Target: a ferritin/DPS domain-containing protein from Bacteria, MATKTIAQELSAENSPDSPIVASLRRQVANAFVLYANYKHYHWQTYGPLFRDLHKLFDKFADAVLDSLDPLAERVRMIGQDPPAHPIETMDIASVSAAASHLSPHDMLQEANRNELVVVKEMRQAARLADEHGDPGTVDLFSRLVQIHEKHEWWLRDMLRKRDGLCT

Starting design: an 81-residue minibinder, SRTEETIAGMNEDQKEAMHLLALFMLQYFRRKLKKAGDSEEIQRKIAAIEEKYEEVYEVMKKNGFIDDVRHFKAEVAAEDQ

Modelled complex:
């Protein structure tokens, strides 16, 4: 059986039904939703850790925002369009939009769950891109997943039941 | 419309999330397009995006979520500062 040429492989990857395109589009959508979530938490946080959380959520928002161009441009490089309408974006996203009126603790929990979703999906997408001979997309997800791995680590450690300050 | 049906089916948390998402996506695309230049093609792309988002604003207002479409547009315009 004849092996697909590079041109045939690139044509299949240009399809809107391509699983690589779908993965990239979903992570563009997730980045938009996560950015909105972190800005929401940034504005809504309160309590004795306010200053720390206010700054942390803004820093996390900035890191997620910075991932948007690389993701969206990769979709464009493959010959497809990233999501650009909020209804489509909310529908595509696999992370949850921030619930209103959460306590700061519940904000951290929600953010941690969402970061775990993104980590899992980006790891899977990198494996899929490797299977399809797409080293550019492997490299992109390998770099970007580290942002979310760091966010997950910080959120997890902030959620520890013992704070380490007092017995 | 499809937009109306989608928004009408949302609970209060989902409507707030949609509002914030729409605001930040519009701000993102406006900034990105303005950085690309000020050509006639760029201005047409900005107008097209604003028109699509205006539909979302009007539908949210119809469903009682946003009291003033001008307030939403003013928030977007202030981010250009």
């Amino acid at each position: 059986m004849a092996t697909k040429t590079i041109a045939q492989e690139l044509s299949a990857e240009n399809s809107p039904d391509s699983p690589i395109v779908a993965s990239l589009r979903r992570q563009v959508a997730n980045a938009f939703v996560l950015y909105a979530n972190y800005k929401h938490y940034h504005w809504q946080t309160y309590g004795p850790l306010f200053r720390d959380l206010h700054k942390l959520f803004d820093k996390f928002a900035d890191a997620v925002l910075d991932s948007l161009d690389p993701l969206a441009e990769r979709v464009r490089m493959i010959g497809q369009d990233p999501p650009a309408h909020p209804i489509e974006t909310m529908d595509i996203a696999s992370v949850s939009a921030a619930a209103s009126h959460l306590s700061p603790h519940d904000m951290l929990q929600e953010a941690n769950r969402n970061e775990l979703v993104v980590v899992k999906e980006m790891r899977q997408a990198a494996r899929l891109a490797d299977e399809h001979g797409d080293p550019g997309t492997v490299d992109l997800f390998s770099r970007l997943v580290q942002i979310h791995e760091k966010h997950e680590w910080w959120l997890r450690d902030m959620l520890r039941k013992r704070d380490g300050l007092c017995t | 419309s499809r937009t109306e049906e989608t928004i009408a089916g949302m609970n209060e948390d989902q409507k707030e999330a949609m509002h914030l998402l729409a605001l930040f996506m519009l701000q993102y695309f406006r900034r990105k397009l303005k950085k690309a230049g000020d050509s006639e093609e760029i201005q047409r792309k900005i107008a097209a995006i604003e028109e699509k988002y205006e539909e979302v604003y009007e539908v949210m207002k119809k469903n009682g979520f946003i009291d003033d479409v001008r307030h939403f547009k003013a928030e977007v315009a202030a981010e250009d500062q």

All structures and binding effects below are computed, read from a structure prediction model's scoring of the interface; none is measured.

The binder's helix 2 does most of the work. Its M18, L21 and M25 lie over a greasy patch formed by the target's F32, V33, P86, I87, T89 and M90. Further along, F24 sits among the target's Y35, A36, K39 and W43, and L20 meets H40. Y28 covers F32, L65 and L68 and hydrogen-bonds to D69, while K32 forms salt bridges with D69 and E73. At the edges, T3 and T6 of helix 1 touch I87, D13 and E16 hydrogen-bond to S100, and Y53 of helix 3 reaches A84 and P86. This design is the first template.

### Mutant 1: positions 6, 18, 21

T to S at position 6, M to F at position 18 and L to K at position 21 probably impair binding, and the predicted loss is large. In the template, T6 touches I87, M18 covers P86, I87 and M90, and L21 fills the patch from F32 to M90. The mutant has no reliably modelled pose, so its new contacts can't be read. A likely contributor is the charged lysine in a greasy pocket, though the three mutations aren't separated. The template stays.

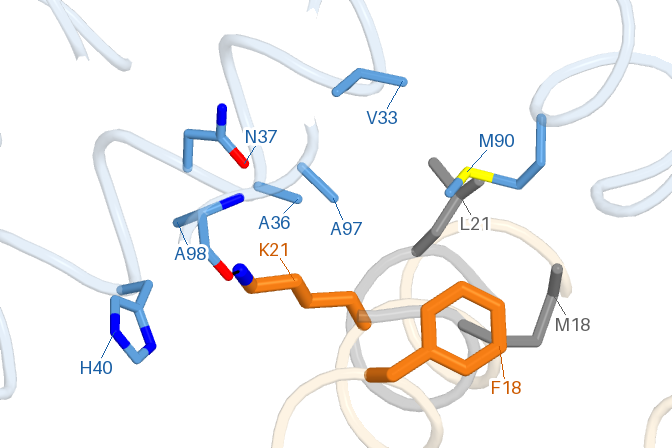
L to K at position 21 and M to F at position 18, near the target's V33, A36 and M90; old side chains are gray, new ones orange and target residues blue. Throughout, dashed lines are the polar contacts of just the one model drawn; the text follows the consensus of the predictions, so the two can differ.

### Mutant 2: positions 16, 29

Now, when it comes to E to D at position 16 and F to Y at position 29, predicted binding to the target stays about where it was. D16 keeps the hydrogen bond to S100. Y29 still lies against F32 and A84, and its side chain adds a hydrogen bond to the backbone of P83. Both swaps preserve the character of the original residue, which may be why little changes. The template stays.

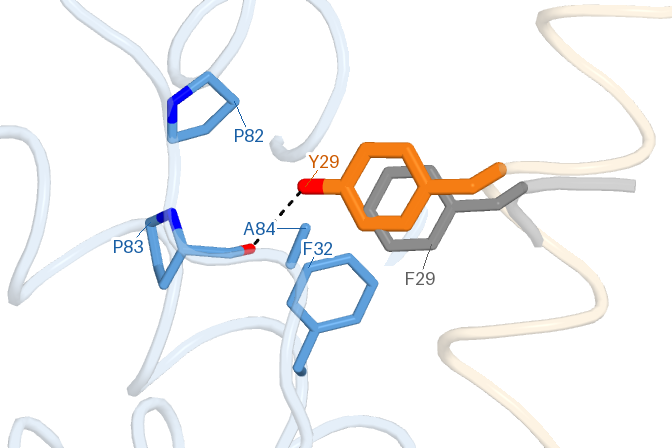
F to Y at position 29, with the target's F32, P83 and A84.

### Mutant 3: positions 18, 28, 52

Re: M to F at position 18, Y to E at position 28 and K to V at position 52 on this binder — it is predicted to bind the target far more loosely. Again no pose is modelled with confidence. The template's Y28 lies on F32, L65 and L68 and hydrogen-bonds to D69; a glutamate there would bring negative charge towards an acidic residue, a plausible part of the loss. K52 only grazes H85, so its share is unclear. The template stays.

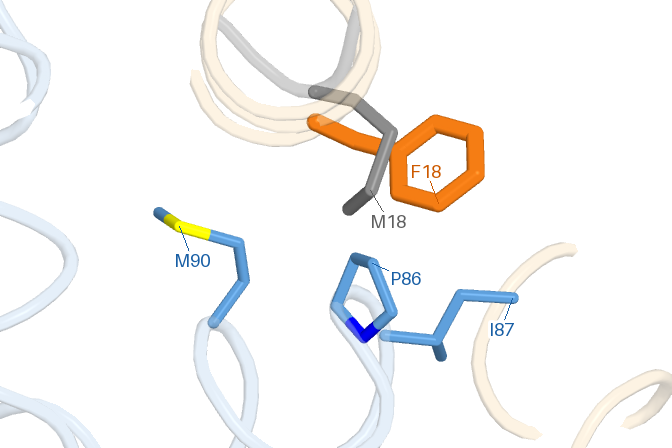
M to F at position 18, with the target's P86, I87 and M90.

### Mutant 4: positions 21, 32

L to E at position 21 and K to F at position 32 probably impair binding, with a large predicted loss. E21 keeps V33 and gains a hydrogen bond to T89, but gives up F32, P86 and M90. F32 of the binder makes no lasting contact, so the salt bridges to D69 and E73 vanish. New helix 4 contacts with Q44, W43 and K39 don't make up for this. A charge in the greasy patch and the lost lysine charge both plausibly hurt. The template stays.

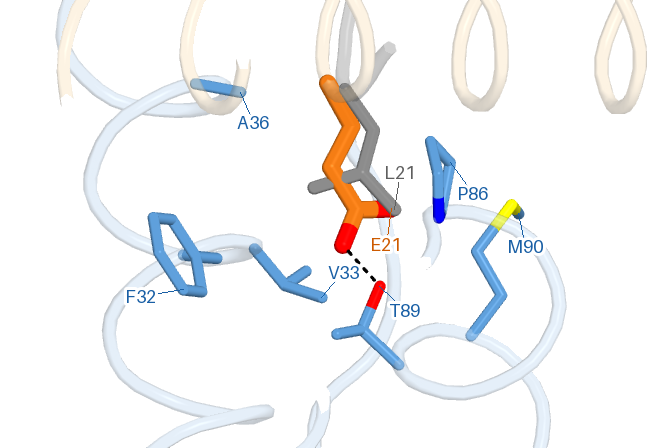
L to E at position 21, with the target's F32, V33, P86, T89 and M90.

### Mutant 5: positions 17, 20, 24

Now, when it comes to A to F at position 17, L to F at position 20 and F to Y at position 24, predicted binding to the target stays roughly the same. F17 gains V33, A36, N37 and A97, where alanine hardly made contact. F20 loses H40, and Y24 keeps Y35, A36 and K39 but not W43. The S100 hydrogen bonds from D13 and E16 also disappear. Gains and losses may simply offset each other. The template stays.

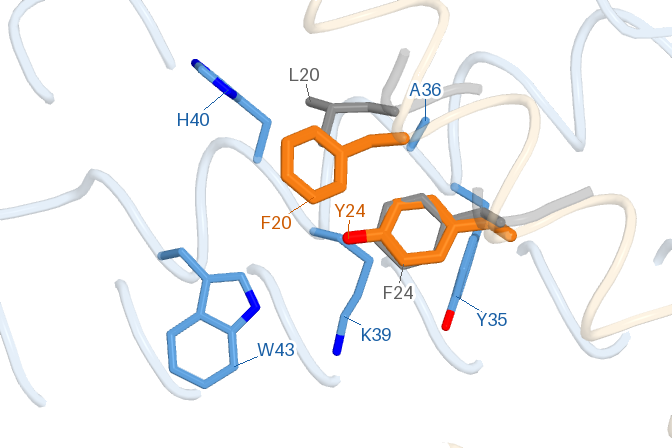
F to Y at position 24 and L to F at position 20, with the target's Y35, A36, K39, H40 and W43.

### Mutant 6: positions 6, 29, 32

Re: T to R at position 6, F to L at position 29 and K to M at position 32 on this binder — it is predicted to bind the target more loosely. R6 keeps I87 and adds a salt bridge with D91. L29, however, loses F32 and only skims A84, and M32 does little more than brush D69. Methionine can't replace lysine's charge beside D69 and E73, which probably contributes. The template stays.

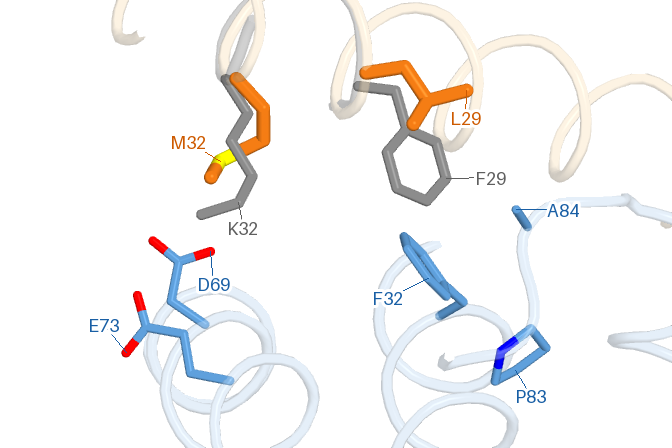
F to L at position 29 and K to M at position 32, with the target's F32, D69, E73 and A84.

### Mutant 7: positions 52, 68

K to M at position 52 and D to S at position 68 probably improve binding, by the model's estimate. On helix 3, K52 hardly meets the target, whereas M52 lies against H85 and P86. Position 68, on helix 4, has no lasting contact before or after. Y53 gives up A84 and P86, while R2 gains a salt bridge with D91 and F72 reaches W43. The greasier side chain beside P86 may help, but the pair is untested apart. Both mutations enter the new template.

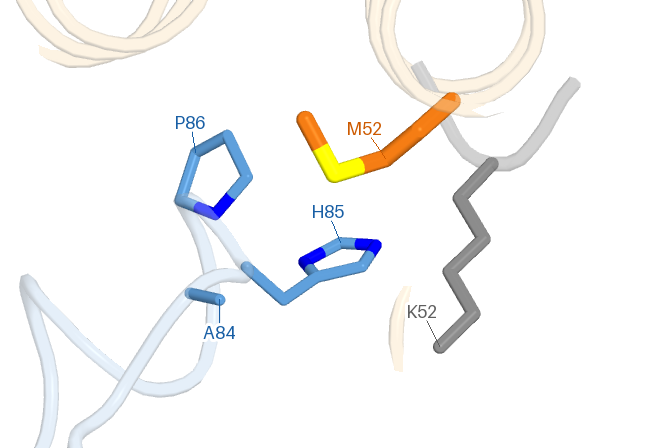
K to M at position 52, with the target's A84, H85 and P86.

### Mutant 8: positions 21, 29

Now, when it comes to L to F at position 21 and F to Y at position 29, predicted binding to the target gets worse. F21 touches the same five residues as L21, and Y29 again adds its hydrogen bond to the backbone of P83. Nearby, M18 loses P86 and I87, and R2 loses D91. The larger ring at position 21 may crowd its neighbours, but the contacts don't settle it. The template stays.

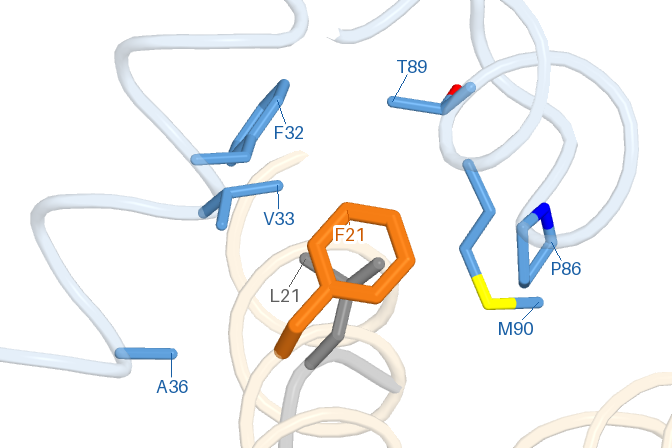
L to F at position 21, with the target's F32, V33, P86, T89 and M90.

### Mutant 9: positions 6, 13, 71

Re: T to V at position 6, D to S at position 13 and H to Y at position 71 on this binder — it is predicted to bind the target more tightly. V6 keeps I87. S13 hydrogen-bonds to the backbone of S100, which D13 scarcely reaches in this template. On helix 4, H71 has no lasting contact, but Y71 lies on W43 and hydrogen-bonds to its backbone and to Q44. These added contacts plausibly help, without showing which matters most. All three mutations enter the new template.

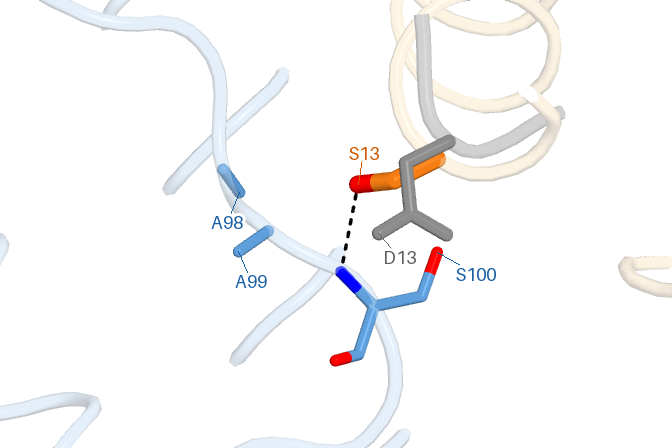
D to S at position 13, with the target's A98, A99 and S100.

### Mutant 10: positions 20, 22, 71

L to M at position 20, A to F at position 22 and Y to H at position 71 probably impair binding, according to the prediction. M20 trades A36 for K39 and keeps H40. F22 loses most of alanine's contact with P86, and H71 keeps only a slight touch on W43. Y53 regains A84 and P86, but L21 and M52 both lose P86. The bulky phenylalanine may disturb the packing near P86. The template stays.

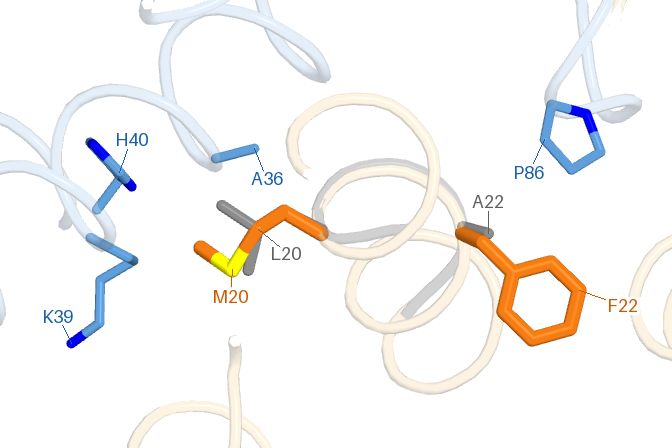
L to M at position 20 and A to F at position 22, with the target's A36, K39, H40 and P86.

### Mutant 11: positions 2, 25, 56

Now, when it comes to R to Y at position 2, M to F at position 25 and V to Y at position 56, predicted binding to the target gets much worse. F25 keeps F32, A84, H85 and P86 but loses T89. Y56 gains P86 and I87, and Y2 has only a faint contact with I87. I7 and F29 lose their contacts. These changes look too modest to explain so large a drop. The template stays.

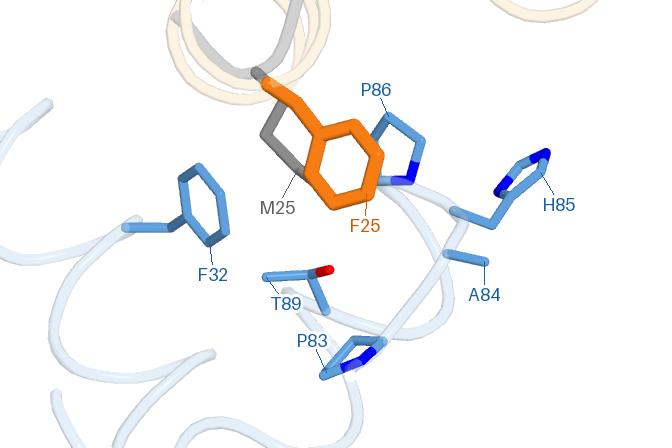
M to F at position 25, with the target's F32, A84, H85, P86 and T89.

### Mutant 12: positions 24, 28, 71

Re: F to P at position 24, Y to L at position 28 and Y to W at position 71 on this binder — it is predicted to bind the target far more loosely. P24 keeps only Y35, losing A36 and K39. L28 keeps F32 but loses L68 and the hydrogen bond to D69, and W71 has no lasting contact. Proline tends to disrupt helices, so it is a likely contributor in mid-helix, though not a proven sole cause. The template stays.

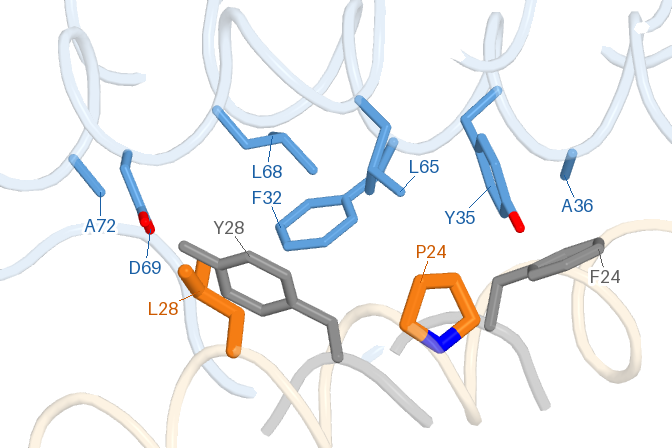
Y to L at position 28 and F to P at position 24, with the target's F32, Y35, A36, L68 and D69.

### Mutant 13: positions 20, 24

L to M at position 20 and F to Y at position 24 probably make no real difference to binding, as predicted. M20 keeps H40 and loses A36, while Y24 holds the same Y35, A36 and K39 as phenylalanine. Both replacements stay close in size to the originals, which fits the small effect. The template stays.

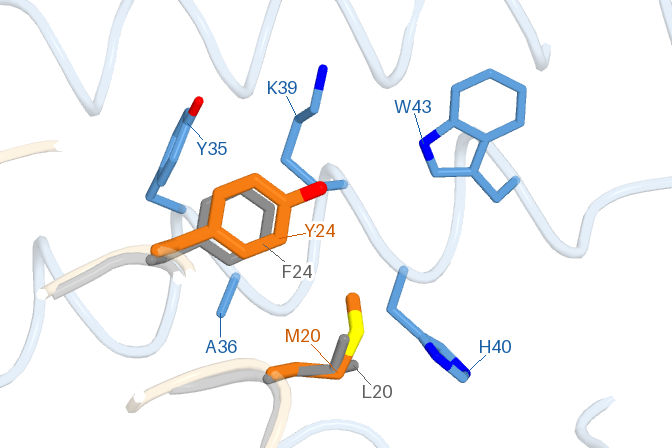
F to Y at position 24 and L to M at position 20, with the target's Y35, A36, K39 and H40.

### Mutant 14: positions 20, 32

Now, when it comes to L to E at position 20 and K to H at position 32, predicted binding to the target gets much worse. E20 stays on H40 and adds a hydrogen bond to it, but loses A36. H32 still meets D69 through a hydrogen bond, without lysine's salt bridge. Swapping a greasy residue for a charged one, and a firm positive charge for a weaker one, may both cost binding. The template stays.

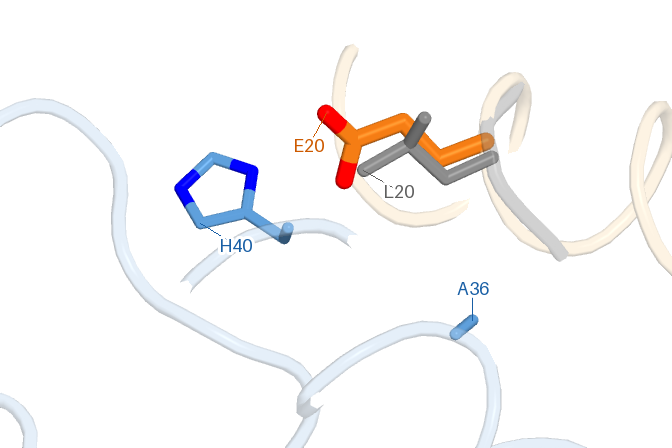
L to E at position 20, with the target's A36 and H40.

### Mutant 15: positions 18, 29

Re: M to F at position 18 and F to Q at position 29 on this binder — it is predicted to bind the target more tightly. F18 covers P86, I87 and M90 just as M18 does. Q29 drops F32 and leaves only a light touch on A84. L20 gains W43, Y28 gains packing on D69 and R31 reaches L65, while M52 loses H85 and P86. The aromatic ring may suit the patch at position 18, but the pair isn't separated. Both mutations enter the new template.

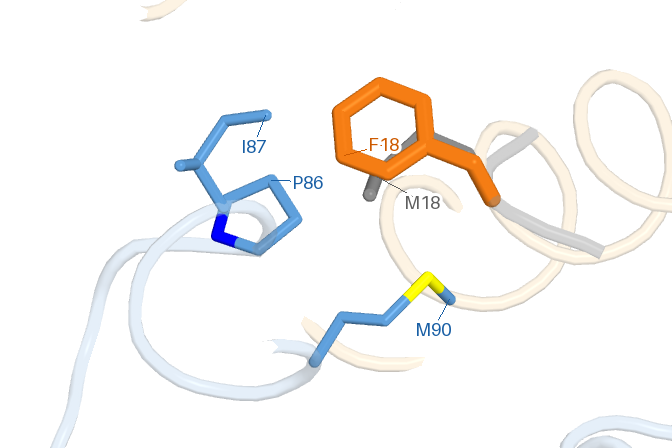
M to F at position 18, with the target's P86, I87 and M90.

### Mutant 16: positions 18, 21

F to V at position 18 and L to F at position 21 probably impair binding, with a large predicted loss. V18 holds M90 but no longer reaches P86 or I87. F21 again keeps all of leucine's contacts, and K32 gains a salt bridge with E73. The smaller valine probably leaves part of the patch uncovered. The template stays.

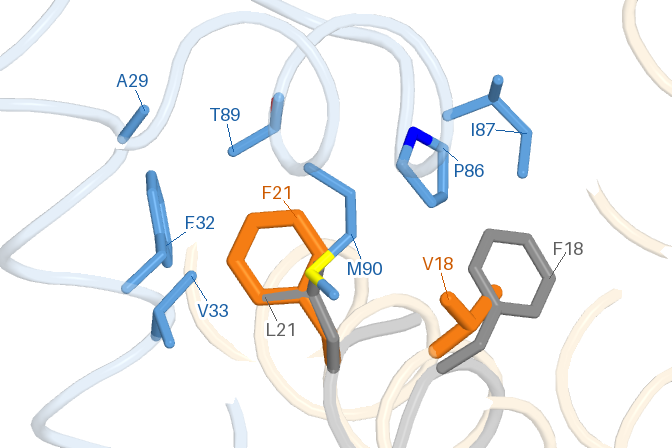
L to F at position 21 and F to V at position 18, with the target's F32, V33, P86, I87 and M90.

### Mutant 17: positions 3, 29, 71

Now, when it comes to T to I at position 3, Q to F at position 29 and Y to H at position 71, predicted binding to the target stays about where it was. I3 loses I87, F29 gains firmer contact with A84, and H71 remains on W43. R31 lets go of L65, but E75 no longer sits near the like-charged D58. The small gains and losses may balance. The template stays.

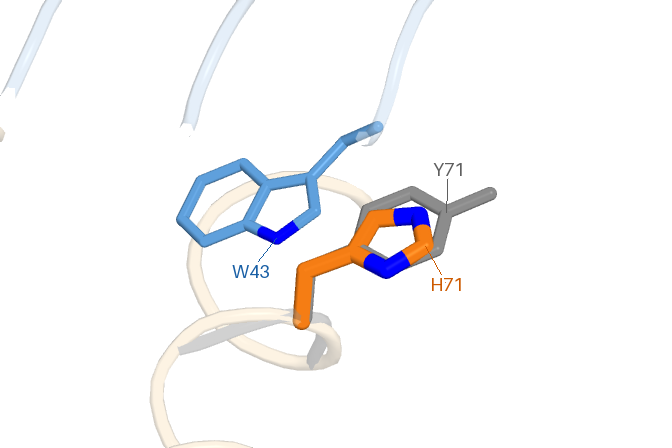
Y to H at position 71, with the target's W43.

### Mutant 18: positions 24, 72

Re: F to L at position 24 and F to M at position 72 on this binder — it is predicted to bind the target more loosely. L24 keeps Y35, A36 and K39 but loses W43, and M72 loses W43 altogether. E75 also gives up its packing on K39 and its hydrogen bond to W43. Losing two aromatic rings beside a tryptophan is a reasonable explanation, despite K32's new salt bridge with E73. The template stays.

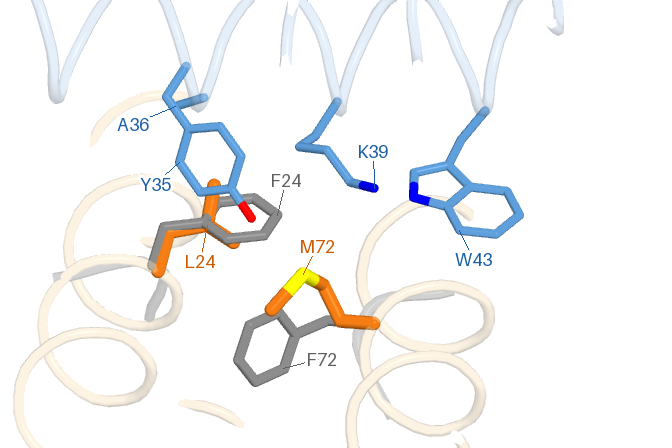
F to L at position 24 and F to M at position 72, with the target's Y35, A36, K39 and W43.

### The best design

The overall best is the template from mutant 15, with V6, S13, F18, Q29, M52, S68 and Y71. Its predicted binding is far better than the starting design's, and its interface is modelled with confidence: SRTEEVIAGMNESQKEAFHLLALFMLQYQRRKLKKAGDSEEIQRKIAAIEEMYEEVYEVMKKNGFIDSVRYFKAEVAAEDQ

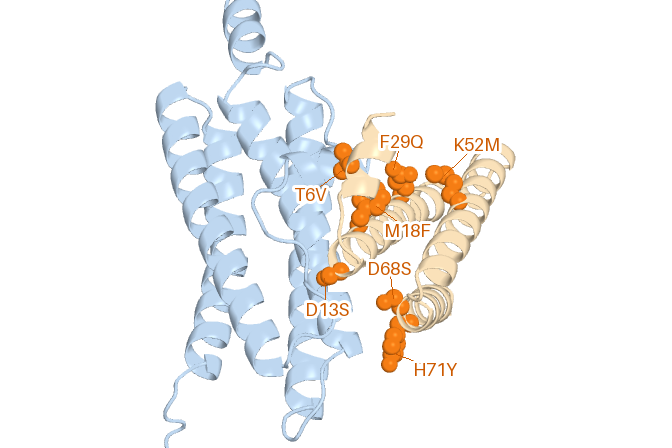
The whole complex, with the target pale blue, the binder pale orange and the side chains that differ from the start shown as orange spheres.

### What this target wants from a binder

The predictions favor a greasy helix 2 over F32, V33, P86, I87, T89 and M90. Position 21 favors leucine: lysine, glutamate and phenylalanine all appear only in weaker mutants, though never alone. Position 18 wants a side chain that covers P86, I87 and M90. Phenylalanine does so in the best design, but it also appears in two failed combinations, so its benefit depends on its partners or remains unproven.

Near W43, an aromatic residue at position 24 looks favorable; tyrosine is tolerated there, while proline and leucine occur in weaker mutants. Phenylalanine at 72 and tyrosine at 71 add contacts, though histidine at 71 can be tolerated. Position 20 accepts methionine in one pairing, while glutamate accompanies a large loss.

Beside D69, tyrosine at 28 and lysine at 32 are the safest choices, since every replacement tried there comes with a loss. Position 29 is more forgiving, accepting tyrosine, phenylalanine or glutamine in some combinations. At the edge, serine at 13 and glutamate or aspartate at 16 can hydrogen-bond to S100. What to avoid, above all, is charge in the greasy patch, proline in mid-helix and the loss of positive charge facing D69.